Biochemist: What surface does this antibody Fv cover on ribosome hibernation promoting factor from a Saprospiraceae bacterium?

The target, possibly a single domain, is: MKININTVHFTADGKLRDHISEKLNKLVKFYDKLLGVEVFLKLENSGQVKDKIVELEAKLPGKTIFASATDKTFESSLDQAHEIIVRQLKRNKEKLKQAS

The starting antibody is: VH: QVQLTESGPGLVAPSQSLSITCTVSGFSLTRNVIHWVRQPPGKGLEWLVVIFTKRSENYNSALKSRLSISKDNSKSQVFLKMNSLQTDDTAMYYCARDYDLDYWGQGTTLTVSS VL: DIELTQSPATLSVTPGDSVSLSCRASQSIIKNLHWYQQKSHESPRLLIKYISKLVSGIPSRFSGSGSGTDFTLSINSVETEDFGMYFCQQGFEQPFTFGGGTKLEIK

In silico complex, binder last:
Amino acid sequence: MKININTVHFTADGKLRDHISEKLNKLVKFYDKLLGVEVFLKLENSGQVKDKIVELEAKLPGKTIFASATDKTFESSLDQAHEIIVRQLKRNKEKLKQAS
Amino acid sequence: QVQLTESGPGLVAPSQSLSITCTVSGFSLTRNVIHWVRQPPGKGLEWLVVIFTKRSENYNSALKSRLSISKDNSKSQVFLKMNSLQTDDTAMYYCARDYDLDYWGQGTTLTVSS
Amino acid sequence: DIELTQSPATLSVTPGDSVSLSCRASQSIIKNLHWYQQKSHESPRLLIKYISKLVSGIPSRFSGSGSGTDFTLSINSVETEDFGMYFCQQGFEQPFTFGGGTKLEIK
């Protein structure tokens, strides 16, 4: 499965990139037809400390599902966006069973 | 300064096609997604379509057969086409940015009338 | 499709009152609930994202709360500029859907 990590105006360190890749590579256990995930890491000004945005575009055959989350760390934002993607993958798996 | 601006024909006859353009500035279409949303006069909001950073598209299934979306990243433009217009397609058409619809254009009015 | 039900349809208040607007989802949308204000002849403006995150530039008298299927927008001490329509929107599952809106009007 292909995972692309995109950043804007900063460089994500190797530990963060490895963490993202390890977590997202496990998504295939929820939907084995998953083709890939585009990841966007963004920063947002919220006053004192920038919020960390994670956006996920998970590509399925014939459609894309997506989720976004914002929190004080990229790891927490990833956890939240990942939960949304997992729920959508499970729902898409149920729809395939019903359609066949 | 994030800005989105819609432009379109204003008045169109039934059965014709709509082509409207969203021109953006202050951000890149290579890192941001664009949605189209419409609002009939005096009514609520209806999501139409999204175009993703890598050009995949998701359509509202109720309208999918009549809609197409595309973009030109270098011109900072997103294009919506809608075929087989009817009077109930009369609405304000907005483009909006990203997964949380954080910035909206001013909208462009479409009137479908003889 | 995920249906969002807003109540009440209309709130008539005097400036200075505090109000709460309700949005109920037909199924769990986790934290993917956003609130918009739309004044007459204007485009929607994002007020609050992900239930409770106040957008930069929005007055602190606006706040959001809730979880799962039940969500609330609160305005502490309504000002005259706050009158207009308020919509909730779910970003959890396509098609994205909006509530029918709550009109906040002067009493």
């Amino acid at each position: 499965m292909k995972i692309n990590i995109n950043t804007v105006h900063f460089t994500a360190d190797g530990k963060l990139r490895d963490h993202i890749s390890e977590k997202l590579n496990k998504l295939v256990k929820f939907y084995d037809k998953l083709l890939g995930v585009e990841v966007f890491l963004k920063l947002e000004n919220s006053g004192q400390v920038k919020d960390k945005i994670v956006e996920l575009e998970a590509k399925l055959p014939g459609k894309t599902i997506f989720a976004s989350a914002t929190d004080k760390t990229f790891e927490s934002s990833l956890d939240q966006a990942h939960e949304i993607i997992v729920r959508q993958l499970k729902r898409n798996k149920e729809k395939l069973k019903q359609a066949s | 300064q994030v800005q989105l601006t819609e432009s379109g024909p204003g008045l169109v006859a039934p059965s014709q096609s709509l082509s409207i353009t969203c021109t953006v500035s202050g951000f890149s279409l290579t890192r941001n997604v664009i949605h189209w949303v419409r609002q009939p006069p005096g009514k609520g909001l209806e999501w139409l379509v999204v175009i993703f950073t890598k050009r995949s598209e998701n359509y509202n299934s109720a309208l999918k057969s009549r809609l197409s979306i595309s973009k030109d990243n270098s011109k900072s433009q997103v294009f919506l086409k809608m075929n087989s217009l009817q009077t109930d397609d009369t609405a304000m058409y907005y483009c909006a940015r990203d997964y949380d619809l954080d910035y909206w254009g001013q909208g462009t009015t479409l009137t479908v009338s003889s | 499709d995920i249906e969002l039900t807003q109540s009440p349809a209309t709130l008539s208040v005097t400036p200075g009152d505090s109000v709460s607007l309700s949005c109920r989802a037909s199924q769990s949308i986790i934290k993917n609930l956003h609130w918009y204000q739309q004044k007459s002849h204007e485009s929607p403006r994002l007020l609050i994202k992900y239930i409770s995150k106040l957008v930069s530039g929005i007055p602190s008298r606006f706040s959001g709360s809730g979880s799962g299927t039940d969500f609330t927008l609160s305005i502490n001490s309504v000002e005259t500029e706050d009158f207009g329509m308020y919509f909730c929107q779910q970003g959890f599952e396509q098609p994205f859907t909006f509530g029918g809106g709550t009109k906040l009007e002067i009493k």

Structural biologist: It covers a face of beta strands and an adjacent helix. VH lies on the strands, while VL also reaches the helix. All structures and outcomes here are computed, with none measured. Numbering runs sequentially along each chain, and antibody residues carry a VH or VL label.

Biochemist: What happens with VH glutamate 57 to threonine?

Structural biologist: Predicted binding is about the same. Neither side chain at this CDR-H2 position holds a lasting contact with the target, and the starting design remains the running best.

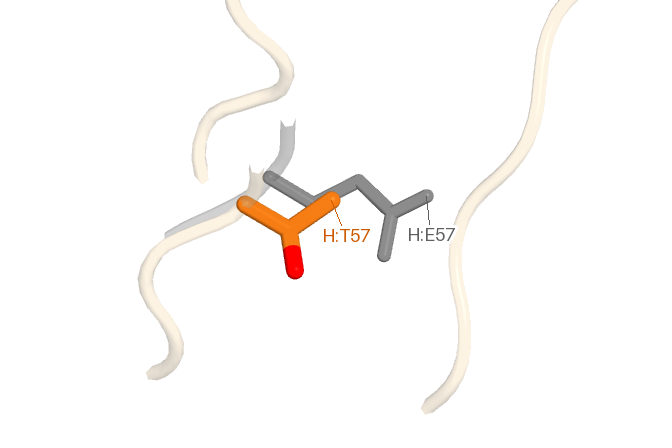
VH glutamate 57 to threonine, with the old side chain gray and the new orange; target residues, otherwise blue, are too distant to appear. These views use one predicted model apiece and draw its polar contacts as dashes; some don't hold up in repeat predictions, and the text doesn't count them.

Biochemist: And VL lysine 31 to glutamine with VL phenylalanine 92 to tryptophan?

Structural biologist: The mutant performs similarly in silico and is set aside. VL Gln31 gives up only a marginal contact with target Gln80. In CDR-L3, VL Trp92 still rests on helix residues Arg87 and Gln88 but loses Ile84 and Arg91, so the larger ring adds no packing.

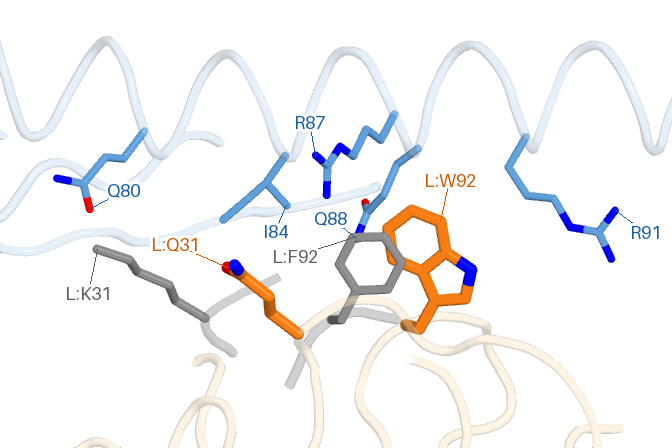
VL phenylalanine 92 to tryptophan and lysine 31 to glutamine, with target Gln80, Ile84, Arg87, Gln88 and Arg91.

Biochemist: What about VH threonine 53 to isoleucine with VH tyrosine 99 to serine?

Structural biologist: Expected binding hardly moves, so neither is kept. Both positions lose hydrogen bonds to target Glu57. VH Ile53 still meets target Phe40, while VH Ser99, in CDR-H3, touches Phe66 and hydrogen-bonds to Ser68, which may compensate.

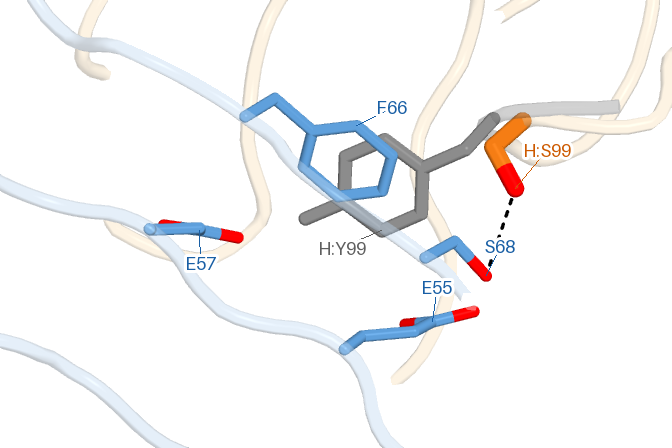
VH tyrosine 99 to serine, with target Glu55, Glu57, Phe66 and Ser68.

Biochemist: How do VH valine 33 to isoleucine, VL asparagine 32 to glutamine and VL glutamate 93 to aspartate fare?

Structural biologist: This mutant is predicted to bind better and becomes the running best. VH Ile33 now reaches target Phe66. VL Gln32 turns glancing contacts into packing on Ile84 and a hydrogen bond to the Ser68 backbone. VL Asp93 keeps the salt bridge to target Arg91 and also packs against it. The extra carbon in VH Ile33 and VL Gln32 plausibly closes gaps, though no substitution can be credited alone.

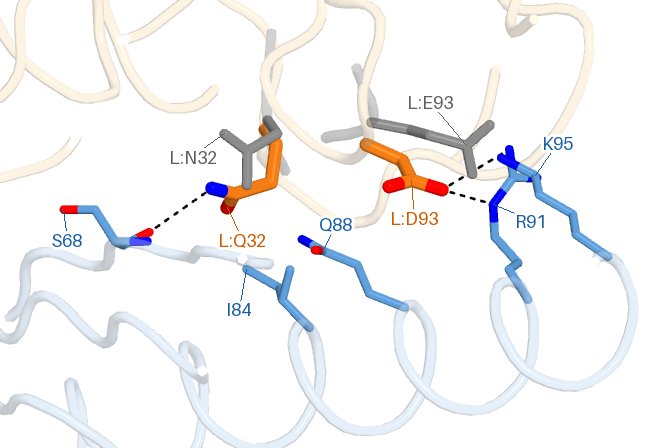
VL glutamate 93 to aspartate and asparagine 32 to glutamine, with target Ser68, Ile84 and Arg91.

Biochemist: And VH arginine 31 to threonine with VL isoleucine 30 to leucine?

Structural biologist: It is expected to be a stronger binder, and both carry forward. In CDR-H1, VH Thr31 preserves the packing on target Val8 and Phe40 and the backbone hydrogen bond to Lys42. In CDR-L1, VL Leu30 adds target Glu83 to its contacts with Ile84 and Arg87. Either that packing or removing a positive charge near Lys42 could help.

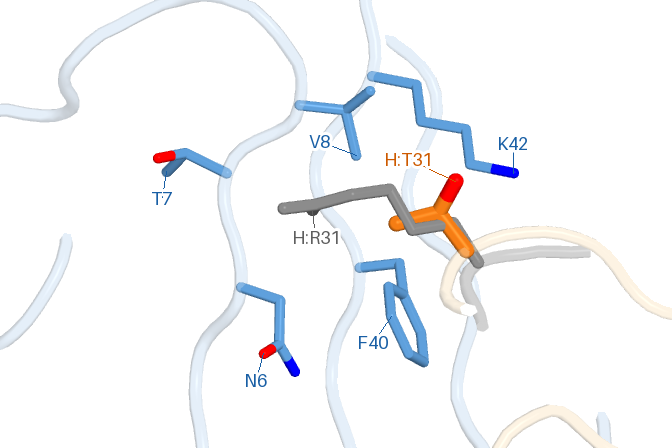
VH arginine 31 to threonine, with target Val8, Phe40 and Lys42.

Biochemist: What of VL leucine 30 to proline with VL tyrosine 50 to lysine?

Structural biologist: It roughly ties in silico, leaving the running best in place. VL Pro30 retains only target Arg87. In CDR-L2, VL Lys50 trades packing on Thr70 for a hydrogen bond to the Ser68 backbone. A new salt bridge from VL Asp93 to target Lys95 may help offset the losses.

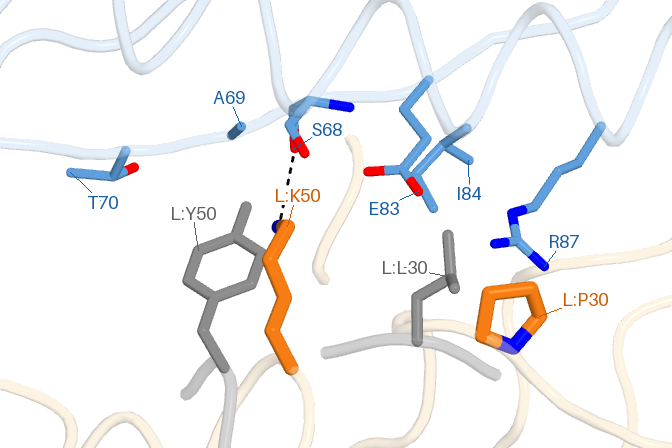
VL tyrosine 50 to lysine and leucine 30 to proline, with target Ser68, Thr70, Glu83, Ile84 and Arg87.

Biochemist: And VH aspartate 98 to glutamine with VL phenylalanine 92 to leucine?

Structural biologist: Predicted binding is similar, so neither stays. VH Gln98 replaces a like-charge approach to target Glu55 with a hydrogen bond but forfeits the Lys42 salt bridge, perhaps an even exchange. VL Leu92 keeps target Arg87 and loses Ile84.

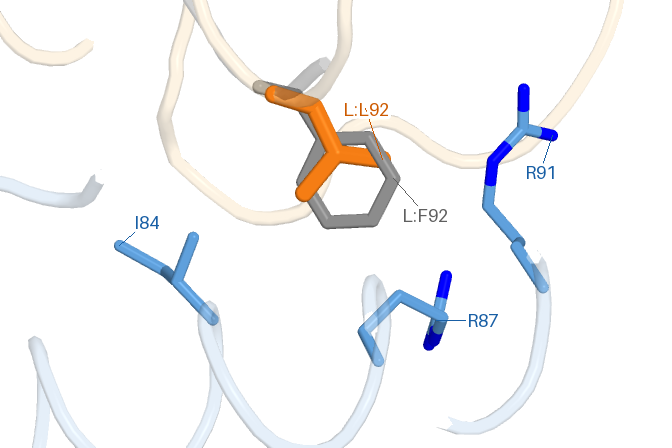
VL phenylalanine 92 to leucine, with target Ile84, Arg87 and Arg91.

Biochemist: What comes of VH threonine 53 to serine, VL leucine 30 to valine and VL phenylalanine 92 to alanine?

Structural biologist: The mutant is predicted to bind worse and is dropped. VH Ser53 loses its packing and hydrogen bond with target Glu57, and both shortened VL side chains leave Ile84. Uncovering that hydrophobic helix residue may be costly, but the effects cannot be separated.

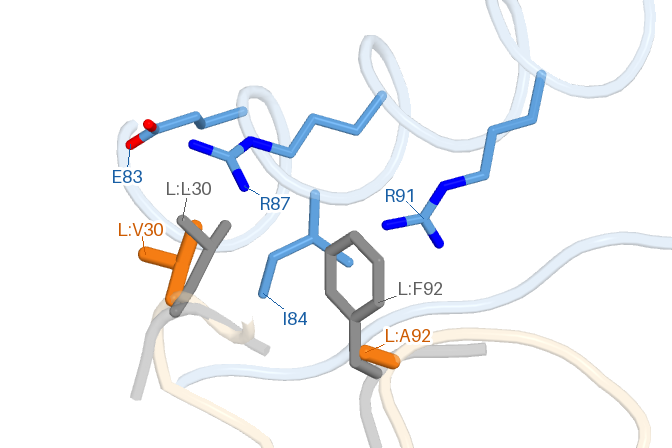
VL phenylalanine 92 to alanine and leucine 30 to valine, with target Glu83, Ile84 and Arg87.

Biochemist: And, all in VH, lysine 54 to serine, asparagine 58 to serine and tyrosine 99 to proline?

Structural biologist: It underperforms the running best in silico and is discarded. VH Pro99 has no stable target contact, and VH Ser58 loses the hydrogen bond to the target Thr64 backbone. VH Ser54 swaps packing on Glu38 for hydrogen bonds to target Glu57 and Lys59, apparently too little compensation.

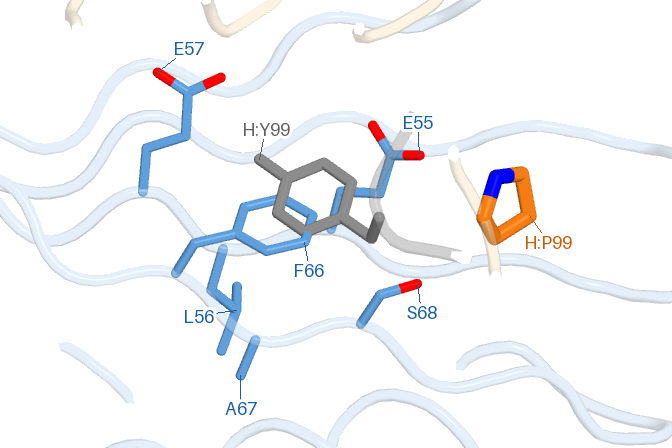
VH tyrosine 99 to proline, with target Glu55, Glu57, Phe66 and Ser68.

Biochemist: What if VH tyrosine 99 to proline comes with VL aspartate 93 to glutamate?

Structural biologist: Expected binding matches the running best, which stands. Here VH Pro99 lies against target Phe66 and Ser68, and VL Glu93 keeps the Arg91 salt bridge. Proline alone therefore seems unlikely to explain the previous decline.

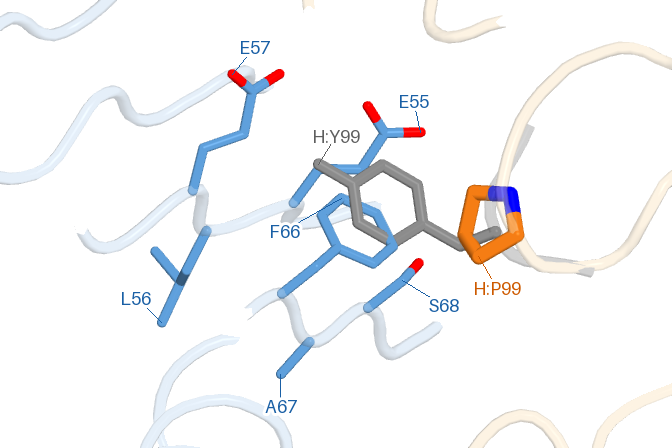
VH tyrosine 99 to proline, beside target Glu55, Glu57, Phe66 and Ser68.

Biochemist: How about VH asparagine 58 to arginine, VL leucine 30 to tyrosine and VL aspartate 93 to glutamate?

Structural biologist: No clear change is predicted, and none is kept. VH Arg58 still bonds to the target Thr64 backbone but brings positive charge near Lys63. VL Tyr30 loses target Glu83, while VL Glu93 adds a salt bridge to Lys95. These effects may cancel.

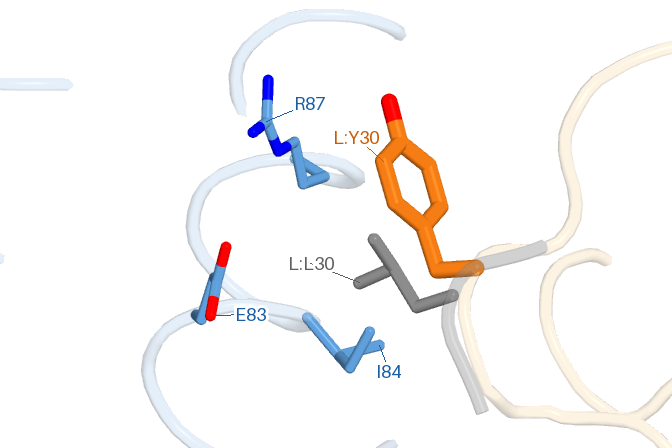
VL leucine 30 to tyrosine, with target Glu83, Ile84 and Arg87.

Biochemist: And VH tyrosine 99 to isoleucine with VL lysine 31 to glutamine?

Structural biologist: Modelled binding is level, so the running best holds. VH Ile99 retains only target Phe66, suggesting that the tyrosine's other contacts are dispensable. VL Gln31, like the lysine, merely grazes target Gln80.

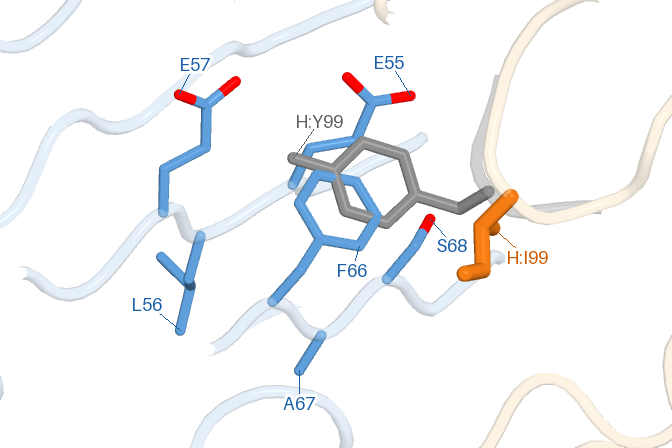
VH tyrosine 99 to isoleucine, with target Glu55, Glu57, Phe66 and Ser68.

Biochemist: What does VH tyrosine 99 to alanine do alone?

Structural biologist: It outperforms the running best in silico and replaces it. Alanine keeps target Phe66 but gives up Glu55, Ala67, Ser68 and the Glu57 hydrogen bond, while the VH Thr53 backbone gains a bond to target Glu57. Contacts mostly disappear, so they explain the gain poorly. Perhaps a small nonpolar side chain lets the loops settle more comfortably.

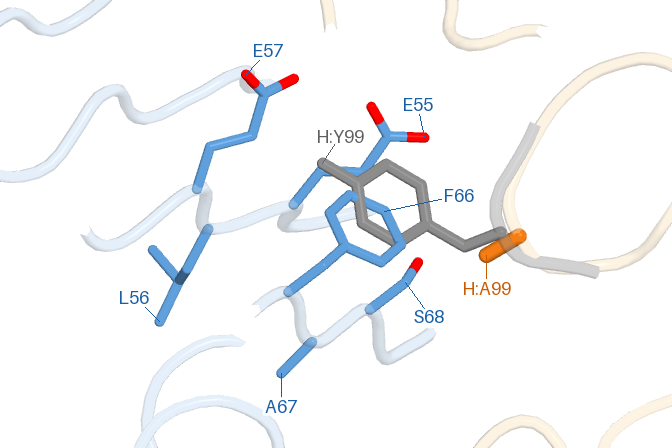
VH tyrosine 99 to alanine, with target Glu55, Glu57, Phe66 and Ser68.

Biochemist: And VL lysine 53 to arginine with VL glutamine 94 to threonine?

Structural biologist: It is expected to bind about equally and is not adopted. VL Arg53 forms a salt bridge to target Asp51, but VL Thr94 loses the hydrogen bond to the target Thr64 backbone, possibly balancing it.

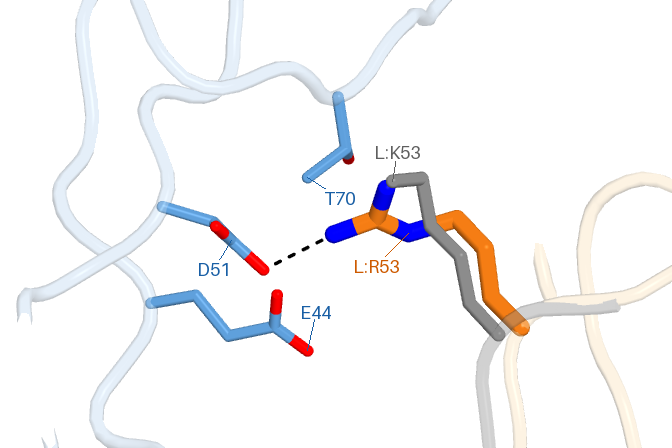
VL lysine 53 to arginine, with target Glu44, Asp51 and Thr70.

Biochemist: What about VL aspartate 93 to glycine?

Structural biologist: Predicted binding is essentially unchanged, and aspartate stays. Glycine loses the target Arg91 salt bridge and the packing on Gln88 and Arg91. Either these matter little, or new contacts from VL Lys53 to target Gln48 and Lys50 make up for them.

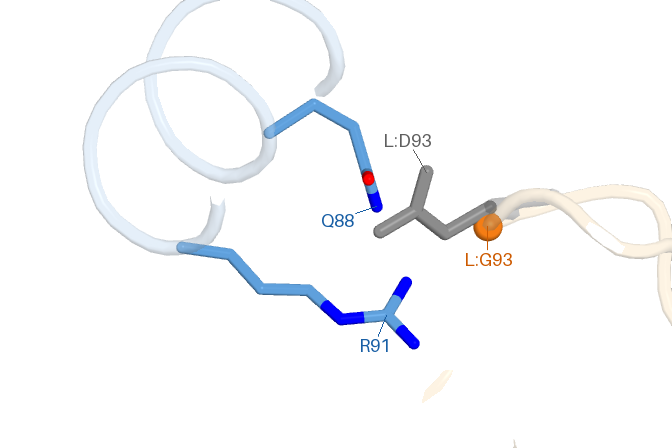
VL aspartate 93 to glycine, with target Gln88 and Arg91.

Biochemist: And VH asparagine 58 to alanine with VL phenylalanine 92 to valine?

Structural biologist: This mutant is predicted to bind better and becomes the running best. VH Asn58 by now only brushes target Lys63 and Thr64, so alanine sacrifices little. VL Val92 preserves the packing on Ile84 and Arg87 and the backbone bond to Gln88. Target Arg87 leaves VL Leu30 and gains hydrogen bonds to VL Gln27 and the VL Ser28 backbone. The compact valine may make room for that, though its contribution is not isolated.

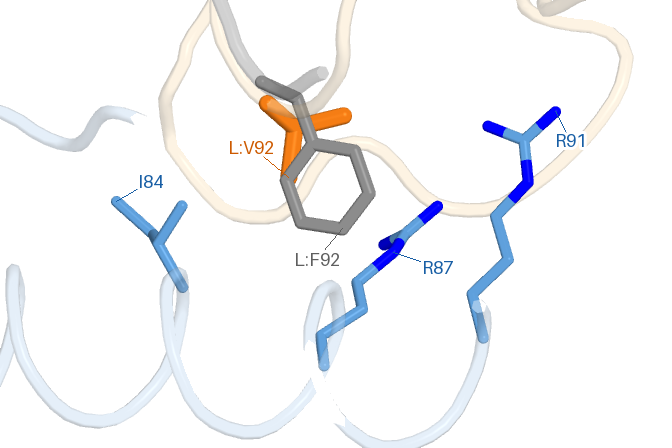
VL phenylalanine 92 to valine, with target Ile84, Arg87 and Arg91.

Biochemist: How do VH aspartate 98 to glutamate, VL leucine 30 to arginine and VL tyrosine 50 to phenylalanine fare?

Structural biologist: The mutant is expected to be a much weaker binder and is rejected. VL Arg30 gains a salt bridge to target Glu83 and packing on Ile84 but sits near positively charged Arg87. VH Glu98 keeps the same charged neighbors, and VL Phe50 adds packing on target Ser68. Repulsion from Arg87 is plausible, but the contacts do not fully explain so large a drop.

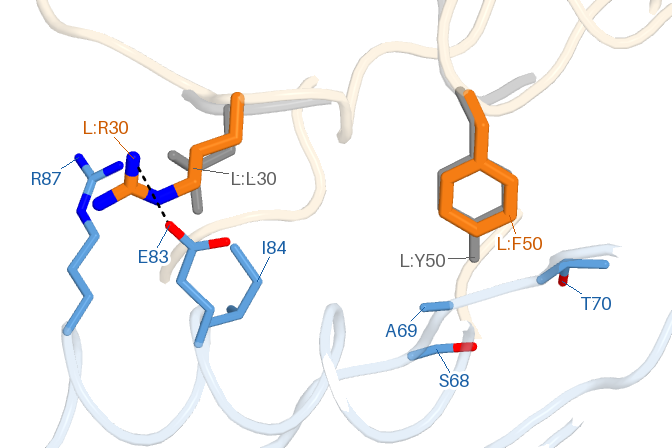
VL tyrosine 50 to phenylalanine and leucine 30 to arginine, with target Ser68, Thr70, Glu83, Ile84 and Arg87.

Biochemist: And VL lysine 53 to glutamine?

Structural biologist: It performs comparably in silico and is not retained. The lysine only skims target Thr70, whereas glutamine bonds to that residue's backbone and packs against target Lys50. These added contacts bring no evident benefit.

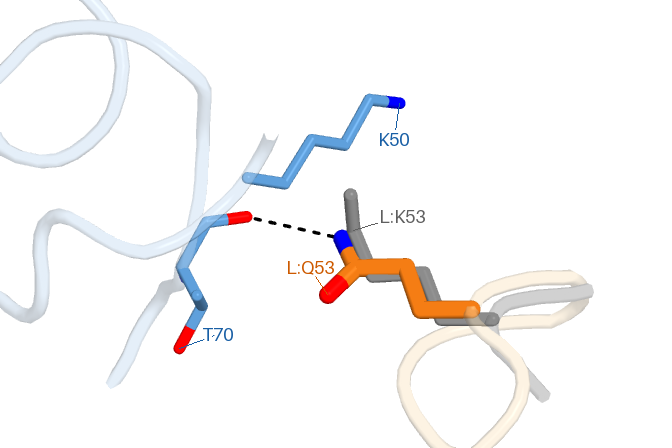
VL lysine 53 to glutamine, with target Lys50 and Thr70.

Biochemist: Which design is best overall?

Structural biologist: The one carrying VH Thr31, Ile33, Ala58 and Ala99 with VL Leu30, Gln32, Val92 and Asp93. It is predicted to bind far better than the start, and its interface is modelled with confidence.

Its sequence is: VH: QVQLTESGPGLVAPSQSLSITCTVSGFSLTTNIIHWVRQPPGKGLEWLVVIFTKRSEAYNSALKSRLSISKDNSKSQVFLKMNSLQTDDTAMYYCARDADLDYWGQGTTLTVSS VL: DIELTQSPATLSVTPGDSVSLSCRASQSILKQLHWYQQKSHESPRLLIKYISKLVSGIPSRFSGSGSGTDFTLSINSVETEDFGMYFCQQGVDQPFTFGGGTKLEIK

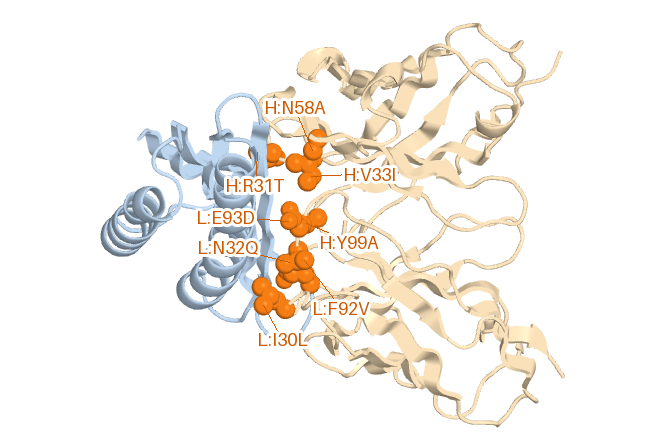
The final complex, with the target pale blue, the antibody pale orange and the substituted side chains as orange spheres.

Biochemist: So what does this target want from a binder?

Structural biologist: On the strands, the predictions favor nonpolar packing around target Phe66 from VH Ile33, VH Phe52 and a small VH Ala99, the only substitution shown to help by itself. Threonines at VH 31 and 53 cover target Phe40 and hydrogen-bond to Lys42 and Glu57, the former through its backbone. VH Asp98 and VL Lys49 supply opposite charges for target Lys42 and Glu44.

Toward the helix, they favor glutamine at VL 32, spanning target Ser68 and Ile84, and medium-sized aliphatic side chains at VL 30 and 92, with neutral hydrogen-bond partners for Arg87. An acid at VL 93 suits target Arg91 but appears optional.

The warnings come from combined substitutions, so they are tentative: avoid positive charge at VL 30 beside target Arg87, avoid trimming away the Ile84 and Glu57 contacts together, and avoid loosening the hold on both Phe66 and the Thr64 backbone.